Mutating a nanobody against an SCP2 domain

The surface this nanobody covers is a patch of helices, bordered by strands and loops, on an SCP2 domain-containing protein from Actinomycetota.

Target sequence: MIEDILKQFKSNLTDKNIDLSSIYFEITDIDKTFNLDSCVQINSSIEDGKFLKFKISTENLLLIVKGKKHPEDLLFNEKVKISGDISILAP

Starting nanobody: DVQLVESGGGLVQAGGSLRLSCAASGFTLNYYADYWGRQAPGKGREWVSGINGRTGLTAYASSVKGRFTISRDNAKNTLYLQMNNLKPEDTALYYCVKRAYDGSGRYPNRPARLYWGQGTQVTVSS

Predicted starting complex, target first:
Amino acid sequence: MIEDILKQFKSNLTDKNIDLSSIYFEITDIDKTFNLDSCVQINSSIEDGKFLKFKISTENLLLIVKGKKHPEDLLFNEKVKISGDISILAP
Amino acid sequence: DVQLVESGGGLVQAGGSLRLSCAASGFTLNYYADYWGRQAPGKGREWVSGINGRTGLTAYASSVKGRFTISRDNAKNTLYLQMNNLKPEDTALYYCVKRAYDGSGRYPNRPARLYWGQGTQVTVSS
């Protein structure tokens, strides 16, 4: 389920320069973290180095994927939390 | 060209305060999301705070929430970060970052341009 949502998220991205392997989603309603590039759950802490993590519910992630909400709108409504290196979004 | 110039950094003792400024030229702030980021020596650029240029809503990293306040003055085209109760771990080069929304659709285009400056150094001594 989350893997399919993330595959759609990944396919919706238009900027090919973004390093997807450094982007993670912590899905709050199931308390699991996924890597965006692989779309697969990780079982360990995010490695040291350059990463960007979004903490978000399944519902809000679906809203992004369906084009109903932009991630920044959710950030400013406190529906998503960001940690890590924001330069990943604009290399 | 768009330019961002940060100022207000310096050396301050733990518990102290600084106010950072980011002067922008070449565009207005009304429809941009604005952010502060920081980079400690040997580390990546950490997101610190953001303000939505359209709605005025703000957001903060958990490490600074309650201590830092982002604001902006549209008349002066300037973004601010008030930093209170500073800690040694706040030591970093602080950048303002502006994200321009693509105005072509109902939702901003994901590949909107990012602009950032050279940064201003904040050093917090114990």

All structures and effects here are computed rather than measured, with each effect drawn from a comparison of how predicted interfaces score. At each step, a script mutates the baseline, meaning the best design so far. Residues are numbered sequentially along each chain, without an antibody numbering scheme, and CDR1, CDR2 and CDR3 are the nanobody's three variable loops.

1. R99Q, Y101D and L114E make CDR3 more negative. The starting nanobody has no reliable placement on the target, so the old residues have no contacts to describe. The mutations are predicted to weaken binding. The variant is no more clearly placed, which leaves the result unexplained.

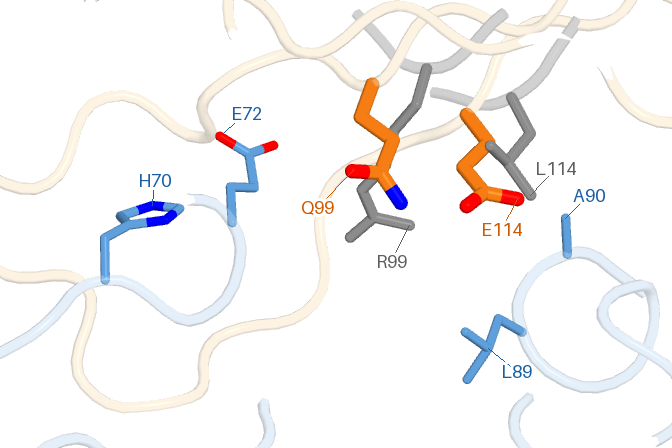
R99Q and L114E near target H70, E72, L89 and A90, with old side chains in gray, new ones in orange and target residues in blue. These views use one predicted model apiece and draw its polar contacts as dashes; only those that persist from model to model count as bonds in the text.

2. N52Y in CDR2 and N109L in CDR3 replace two asparagines, neither with a known partner, with more hydrophobic residues. This variant scores below the baseline. Its position on the target is too uncertain to suggest why, and the starting sequence stays.

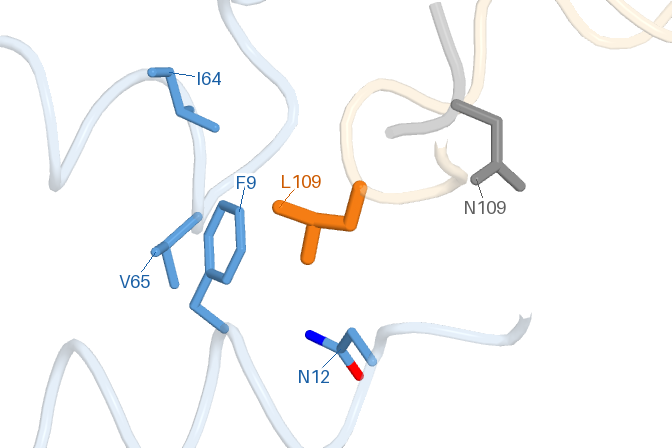
N109L with target F9, N12, I64 and V65.

3. Y107R and R110P move an arginine along CDR3 and add a proline, again at positions without assignable contacts. Predicted binding is improved, and both mutations enter the baseline. The nanobody now has a defined position: R107 rests against target H70 and forms a salt bridge with target D73, while P110 lies against target H70 and P71. Charge pairing and a stiffer loop may both help, though their shares cannot be separated.

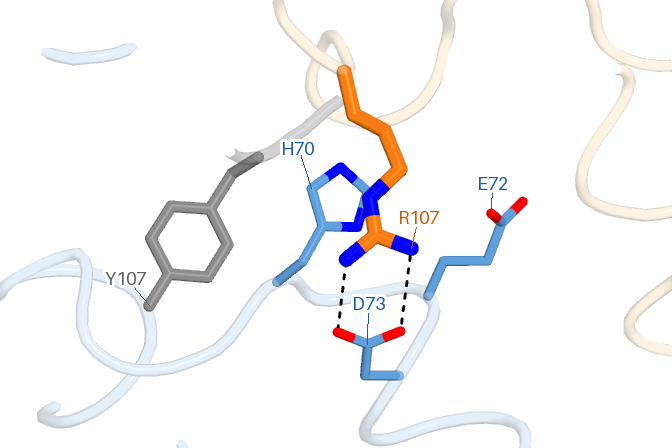
Y107R beside target H70, E72 and D73.

4. R99K and R107S change two CDR3 arginines. R99 lies against target E72 in a salt bridge, and R107 meets target H70 and D73. The pair is predicted to be deleterious, and the defined placement is lost. Serine cannot form a salt bridge, and lysine, though positive, may be a poor substitute for arginine's broad hydrogen-bonding tip.

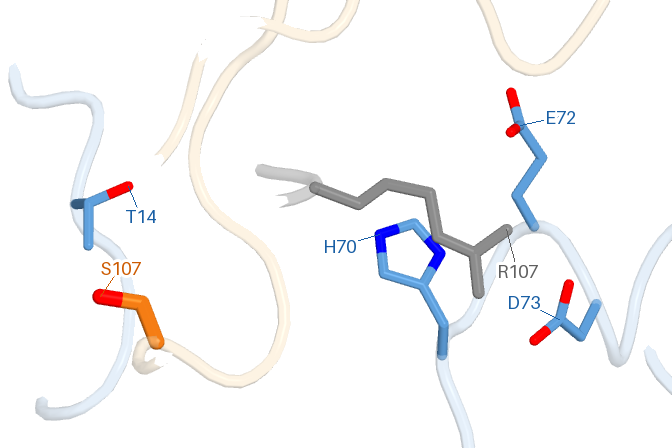
R107S with target T14, H70, E72 and D73.

5. R99N, Y101R and P108N alter CDR3, where R99 pairs with target E72, Y101 grazes that glutamate, and the P108 backbone hydrogen-bonds to target H70. Predicted binding is reduced, with no dependable model of the new contacts. Perhaps an arginine at 101 cannot stand in for the one at 99, or losing the proline loosens the loop.

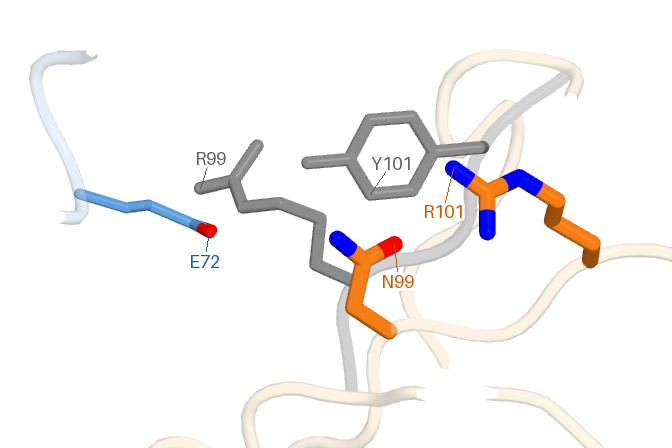
R99N and Y101R around target E72.

6. Y35M replaces a CDR1 tyrosine that hydrogen-bonds to target E72, and L114A shortens a CDR3 leucine that touches target A90. Together they are predicted to weaken binding, and the nanobody's position becomes uncertain. Methionine lacks the hydroxyl for that bond and alanine offers less packing surface, so either could be responsible.

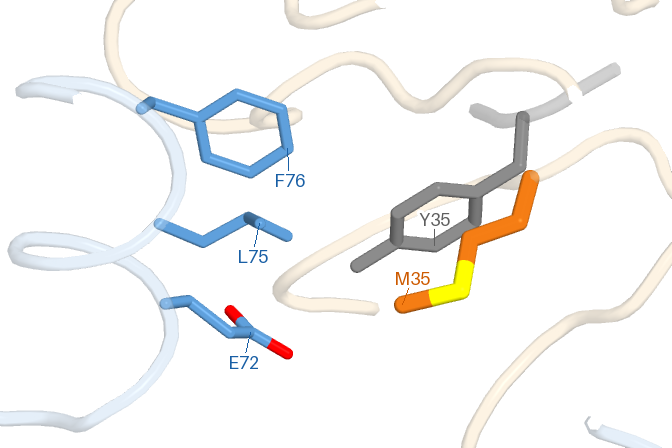
Y35M near target E72, L75 and F76.

7. R107Y restores the original tyrosine where arginine contacts target H70 and D73, while P111E replaces a CDR3 proline lying on target I18 and L89. The variant scores below the baseline and has no clear docking position. Giving up a salt bridge and putting a charge beside hydrophobic side chains are both plausible costs.

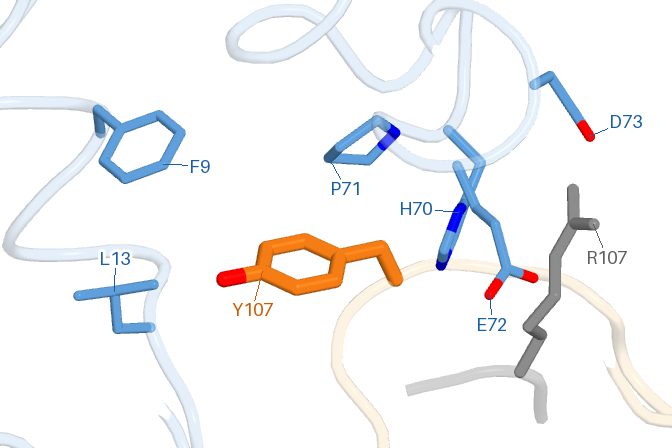
R107Y with target H70, P71, E72 and D73.

8. I51Y changes a CDR2 residue that only brushes target F76, and P111L changes the proline on target I18 and L89. This step is predicted to strengthen binding, and both mutations are carried forward. Y51 still makes only glancing contact, but L111 nestles among target F9, L13, F54 and L89. Better filling of this hydrophobic pocket is the likelier explanation, although the leucine is not tested alone.

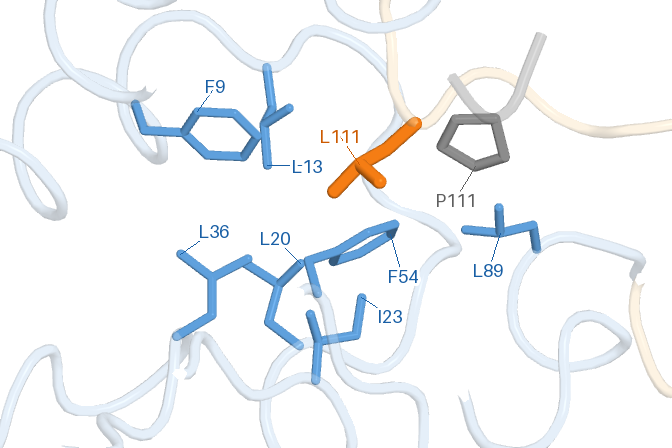
P111L among target F9, L13, F54 and L89.

9. Y35G removes a side chain that hydrogen-bonds to target E72 and now also leans on target L75 and F76. L114I reshapes a residue that meets target L89 through packing and a backbone hydrogen bond. Predicted binding is reduced. I114 keeps both interactions and adds target I86, and nanobody R113 gains contacts with target D15 and A90, but G35 holds on to nothing. Losing the tyrosine probably outweighs those gains.

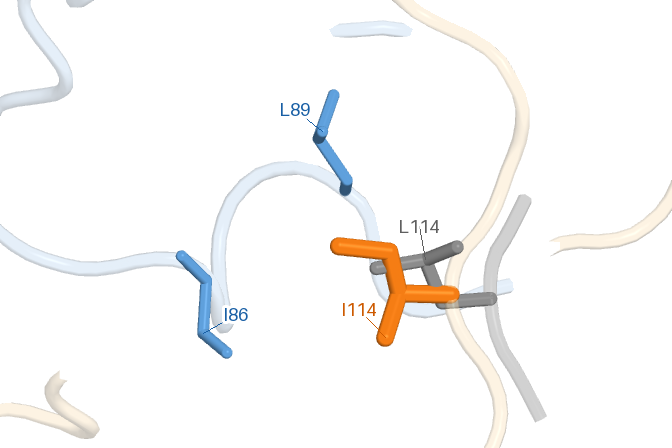
L114I beside target I86 and L89.

10. Y32R replaces a CDR1 tyrosine that touches and hydrogen-bonds to target E72, and L111M replaces the leucine among target F9, L13, F54 and L89. The combination is predicted to be deleterious. R32 finds no lasting partner despite its charge, M111 contacts just target I18 and L89, and nanobody Y35 slips off target L75. Both the missing bond and the poorer pocket fit may count.

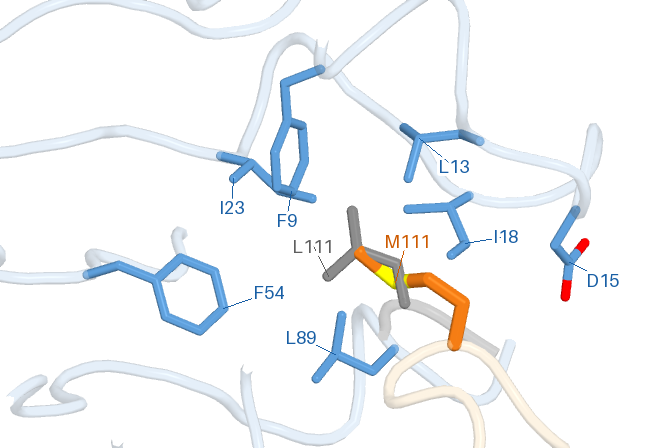
L111M with target F9, L13, I18, F54 and L89.

11. R99Y puts an aromatic ring in place of the arginine paired with target E72, and A112V enlarges a CDR3 alanine that skims target L89. The variant scores far below the baseline. No trustworthy arrangement emerges, but the lost salt bridge is a reasonable suspect, in line with the earlier variants lacking R99.

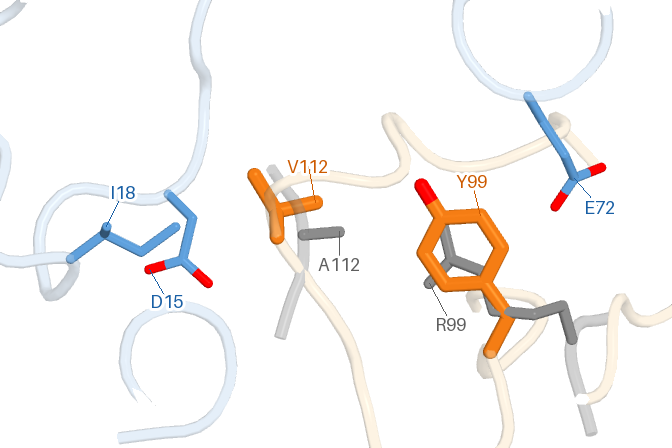
R99Y and A112V with target D15, I18 and E72.

12. N52F and T58M add bulk to CDR2, where N52 sits against target F76 and T58 just reaches it. Predicted binding is sharply reduced, and the nanobody no longer settles in a clear position. Although hydrophobic groups generally suit a phenylalanine neighbour, there may be too little room for them here.

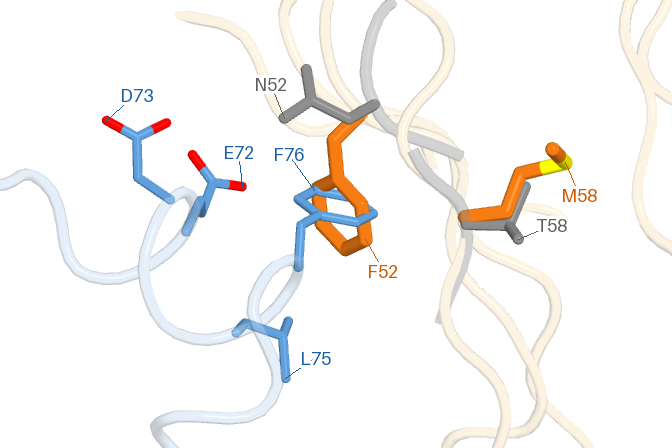
N52F and T58M near target E72, D73, L75 and F76.

13. Y35W and N52W introduce two tryptophans. Both old residues contact target F76, and Y35 also meets target L75 and hydrogen-bonds to target E72. The mutations are predicted to weaken binding greatly, leaving no reliable contacts to inspect. Two large rings may crowd the same phenylalanine, and the tyrosine hydroxyl is gone too.

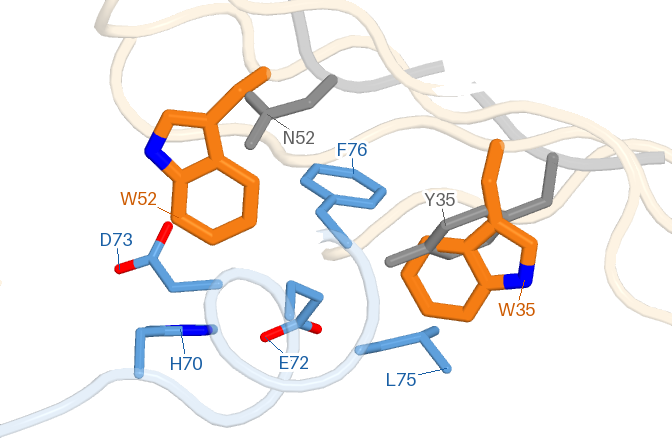
Y35W and N52W around target E72, L75 and F76.

14. Y32P in CDR1 and R54L in CDR2 replace, respectively, a hydrogen-bond partner of target E72 and a salt-bridge partner of target D73. This design scores below the baseline. Neither new residue keeps a consistent contact, and nanobody Y35 loses target L75. Nanobody R107 picks up a hydrogen bond to target H70 and a salt bridge to target E72, apparently too little to compensate.

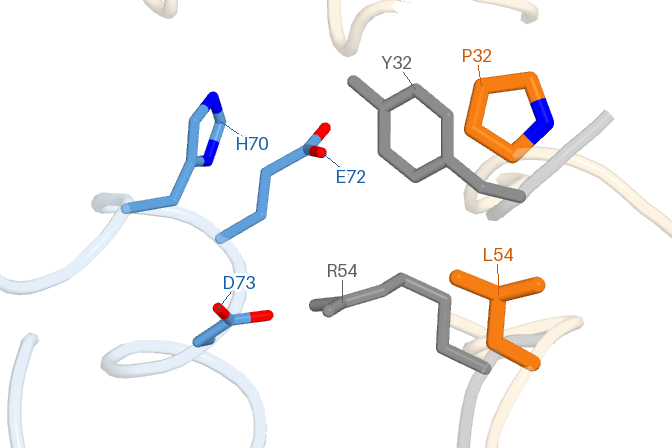
Y32P and R54L with target H70, E72 and D73.

15. Y35R puts a positive charge where tyrosine meets target E72, L75 and F76, and L57G strips a CDR2 side chain in faint contact with target F76 and N77. The pair is predicted to be strongly deleterious, and the placement becomes unreliable. Arginine could in principle pair with the glutamate, but it may not reproduce the ring's fit, and glycine may loosen CDR2.

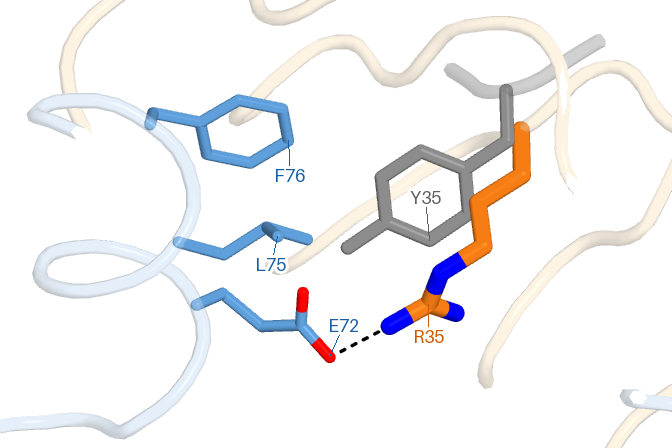
Y35R beside target E72, L75 and F76.

16. N52S, L111P and R113E change residues that contact, in turn, target F76, the hydrophobic pocket and target P91. Predicted binding is reduced. S52 still touches the phenylalanine, but P111 and E113 have no stable partners, and nanobody P110 loses target P71. Withdrawing leucine from the pocket is a likely cost, and the charge reversal may add to it.

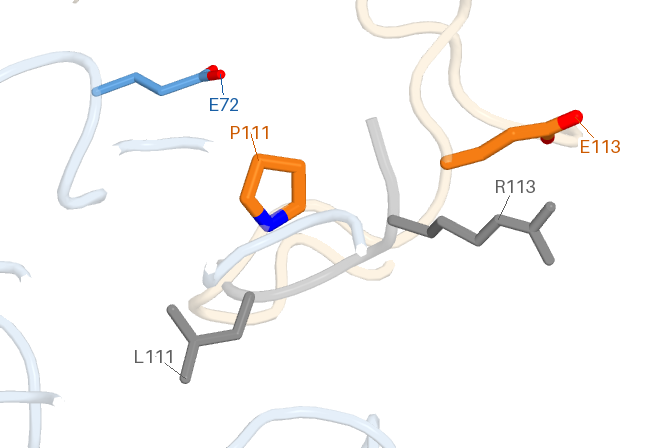
L111P and R113E, shown with target E72.

17. P108W, N109F and A112V add hydrophobic bulk to CDR3. In the baseline, the P108 backbone hydrogen-bonds to target H70, N109 hydrogen-bonds to target T14, and A112 skims target L89. Predicted binding is greatly improved, and all three mutations are kept. The nanobody shifts, setting W108 against target F9, N12, L13, I64 and V65, and F109 among target F9, L13, I18, I23, L36, F54 and L89. V112 rests on target L89, P110 gains target F54, and L111 moves from target L13 to I82 and I86. Nanobody R107 gives up its salt bridge with target D73, and Y35 loses target L75. Burying two aromatic rings probably more than repays those losses, though no mutation is isolated, and step 11 shows that A112V does not guarantee a gain.

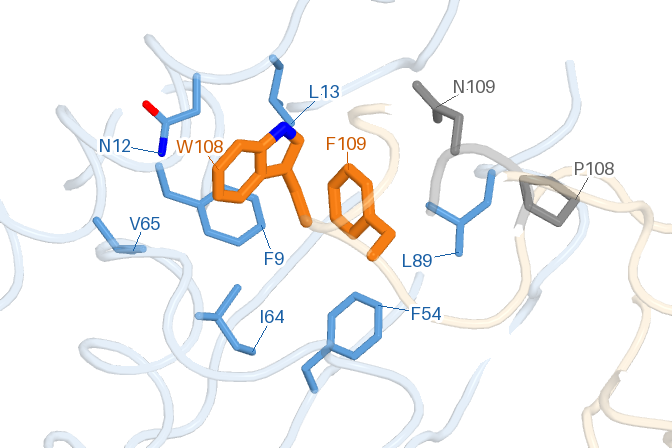
P108W and N109F among target F9, L13, F54, I64, V65 and L89.

The best design is the one from step 17, carrying I51Y, Y107R, P108W, N109F, R110P, P111L and A112V. It scores far above the starting nanobody, although confidence in its predicted interface is only moderate.

Final nanobody: DVQLVESGGGLVQAGGSLRLSCAASGFTLNYYADYWGRQAPGKGREWVSGYNGRTGLTAYASSVKGRFTISRDNAKNTLYLQMNNLKPEDTALYYCVKRAYDGSGRRWFPLVRLYWGQGTQVTVSS

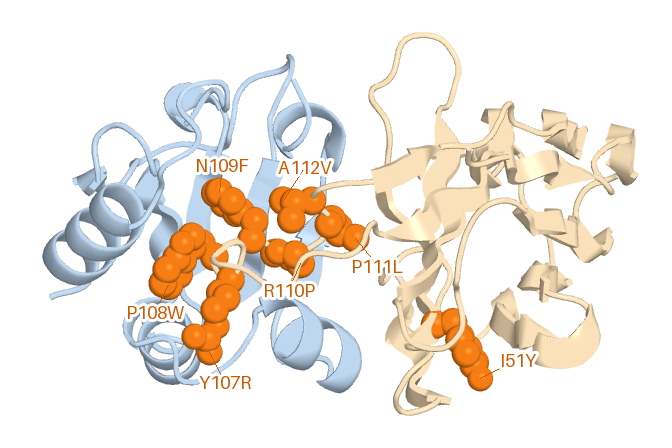
The whole final complex, with the target in pale blue, the nanobody in pale orange and side chains that differ from the start as orange spheres.

What does this target want from a binder? The predictions favor a hydrophobic stretch of CDR3 that fills the pocket around target F9, L13, F54 and L89: aromatic rings at nanobody positions 108 and 109, proline at 110, and aliphatic side chains at 111 and 112. The nanobody's framework extends this contact, with W47 and W116 against target I86.

Beside the pocket, the models favor polar partners for the target's acidic residues. Nanobody R99 and Y35 engage target E72, nanobody R54 pairs with target D73, and framework K65 pairs with target E78. Nearby, nanobody R107 lies against target H70, while nanobody A33, Y35, N52, L57 and A59 surround target F76.

The predictions disfavor replacing Y35 or R99, removing other partners of the target's acidic residues, adding negative charge to CDR3, and putting a large ring at nanobody position 52. Because every step combines mutations, these preferences are inferences. Taken together, they favor adding bulk where the pocket has room for it while preserving the tyrosine and arginines that face target E72 and D73.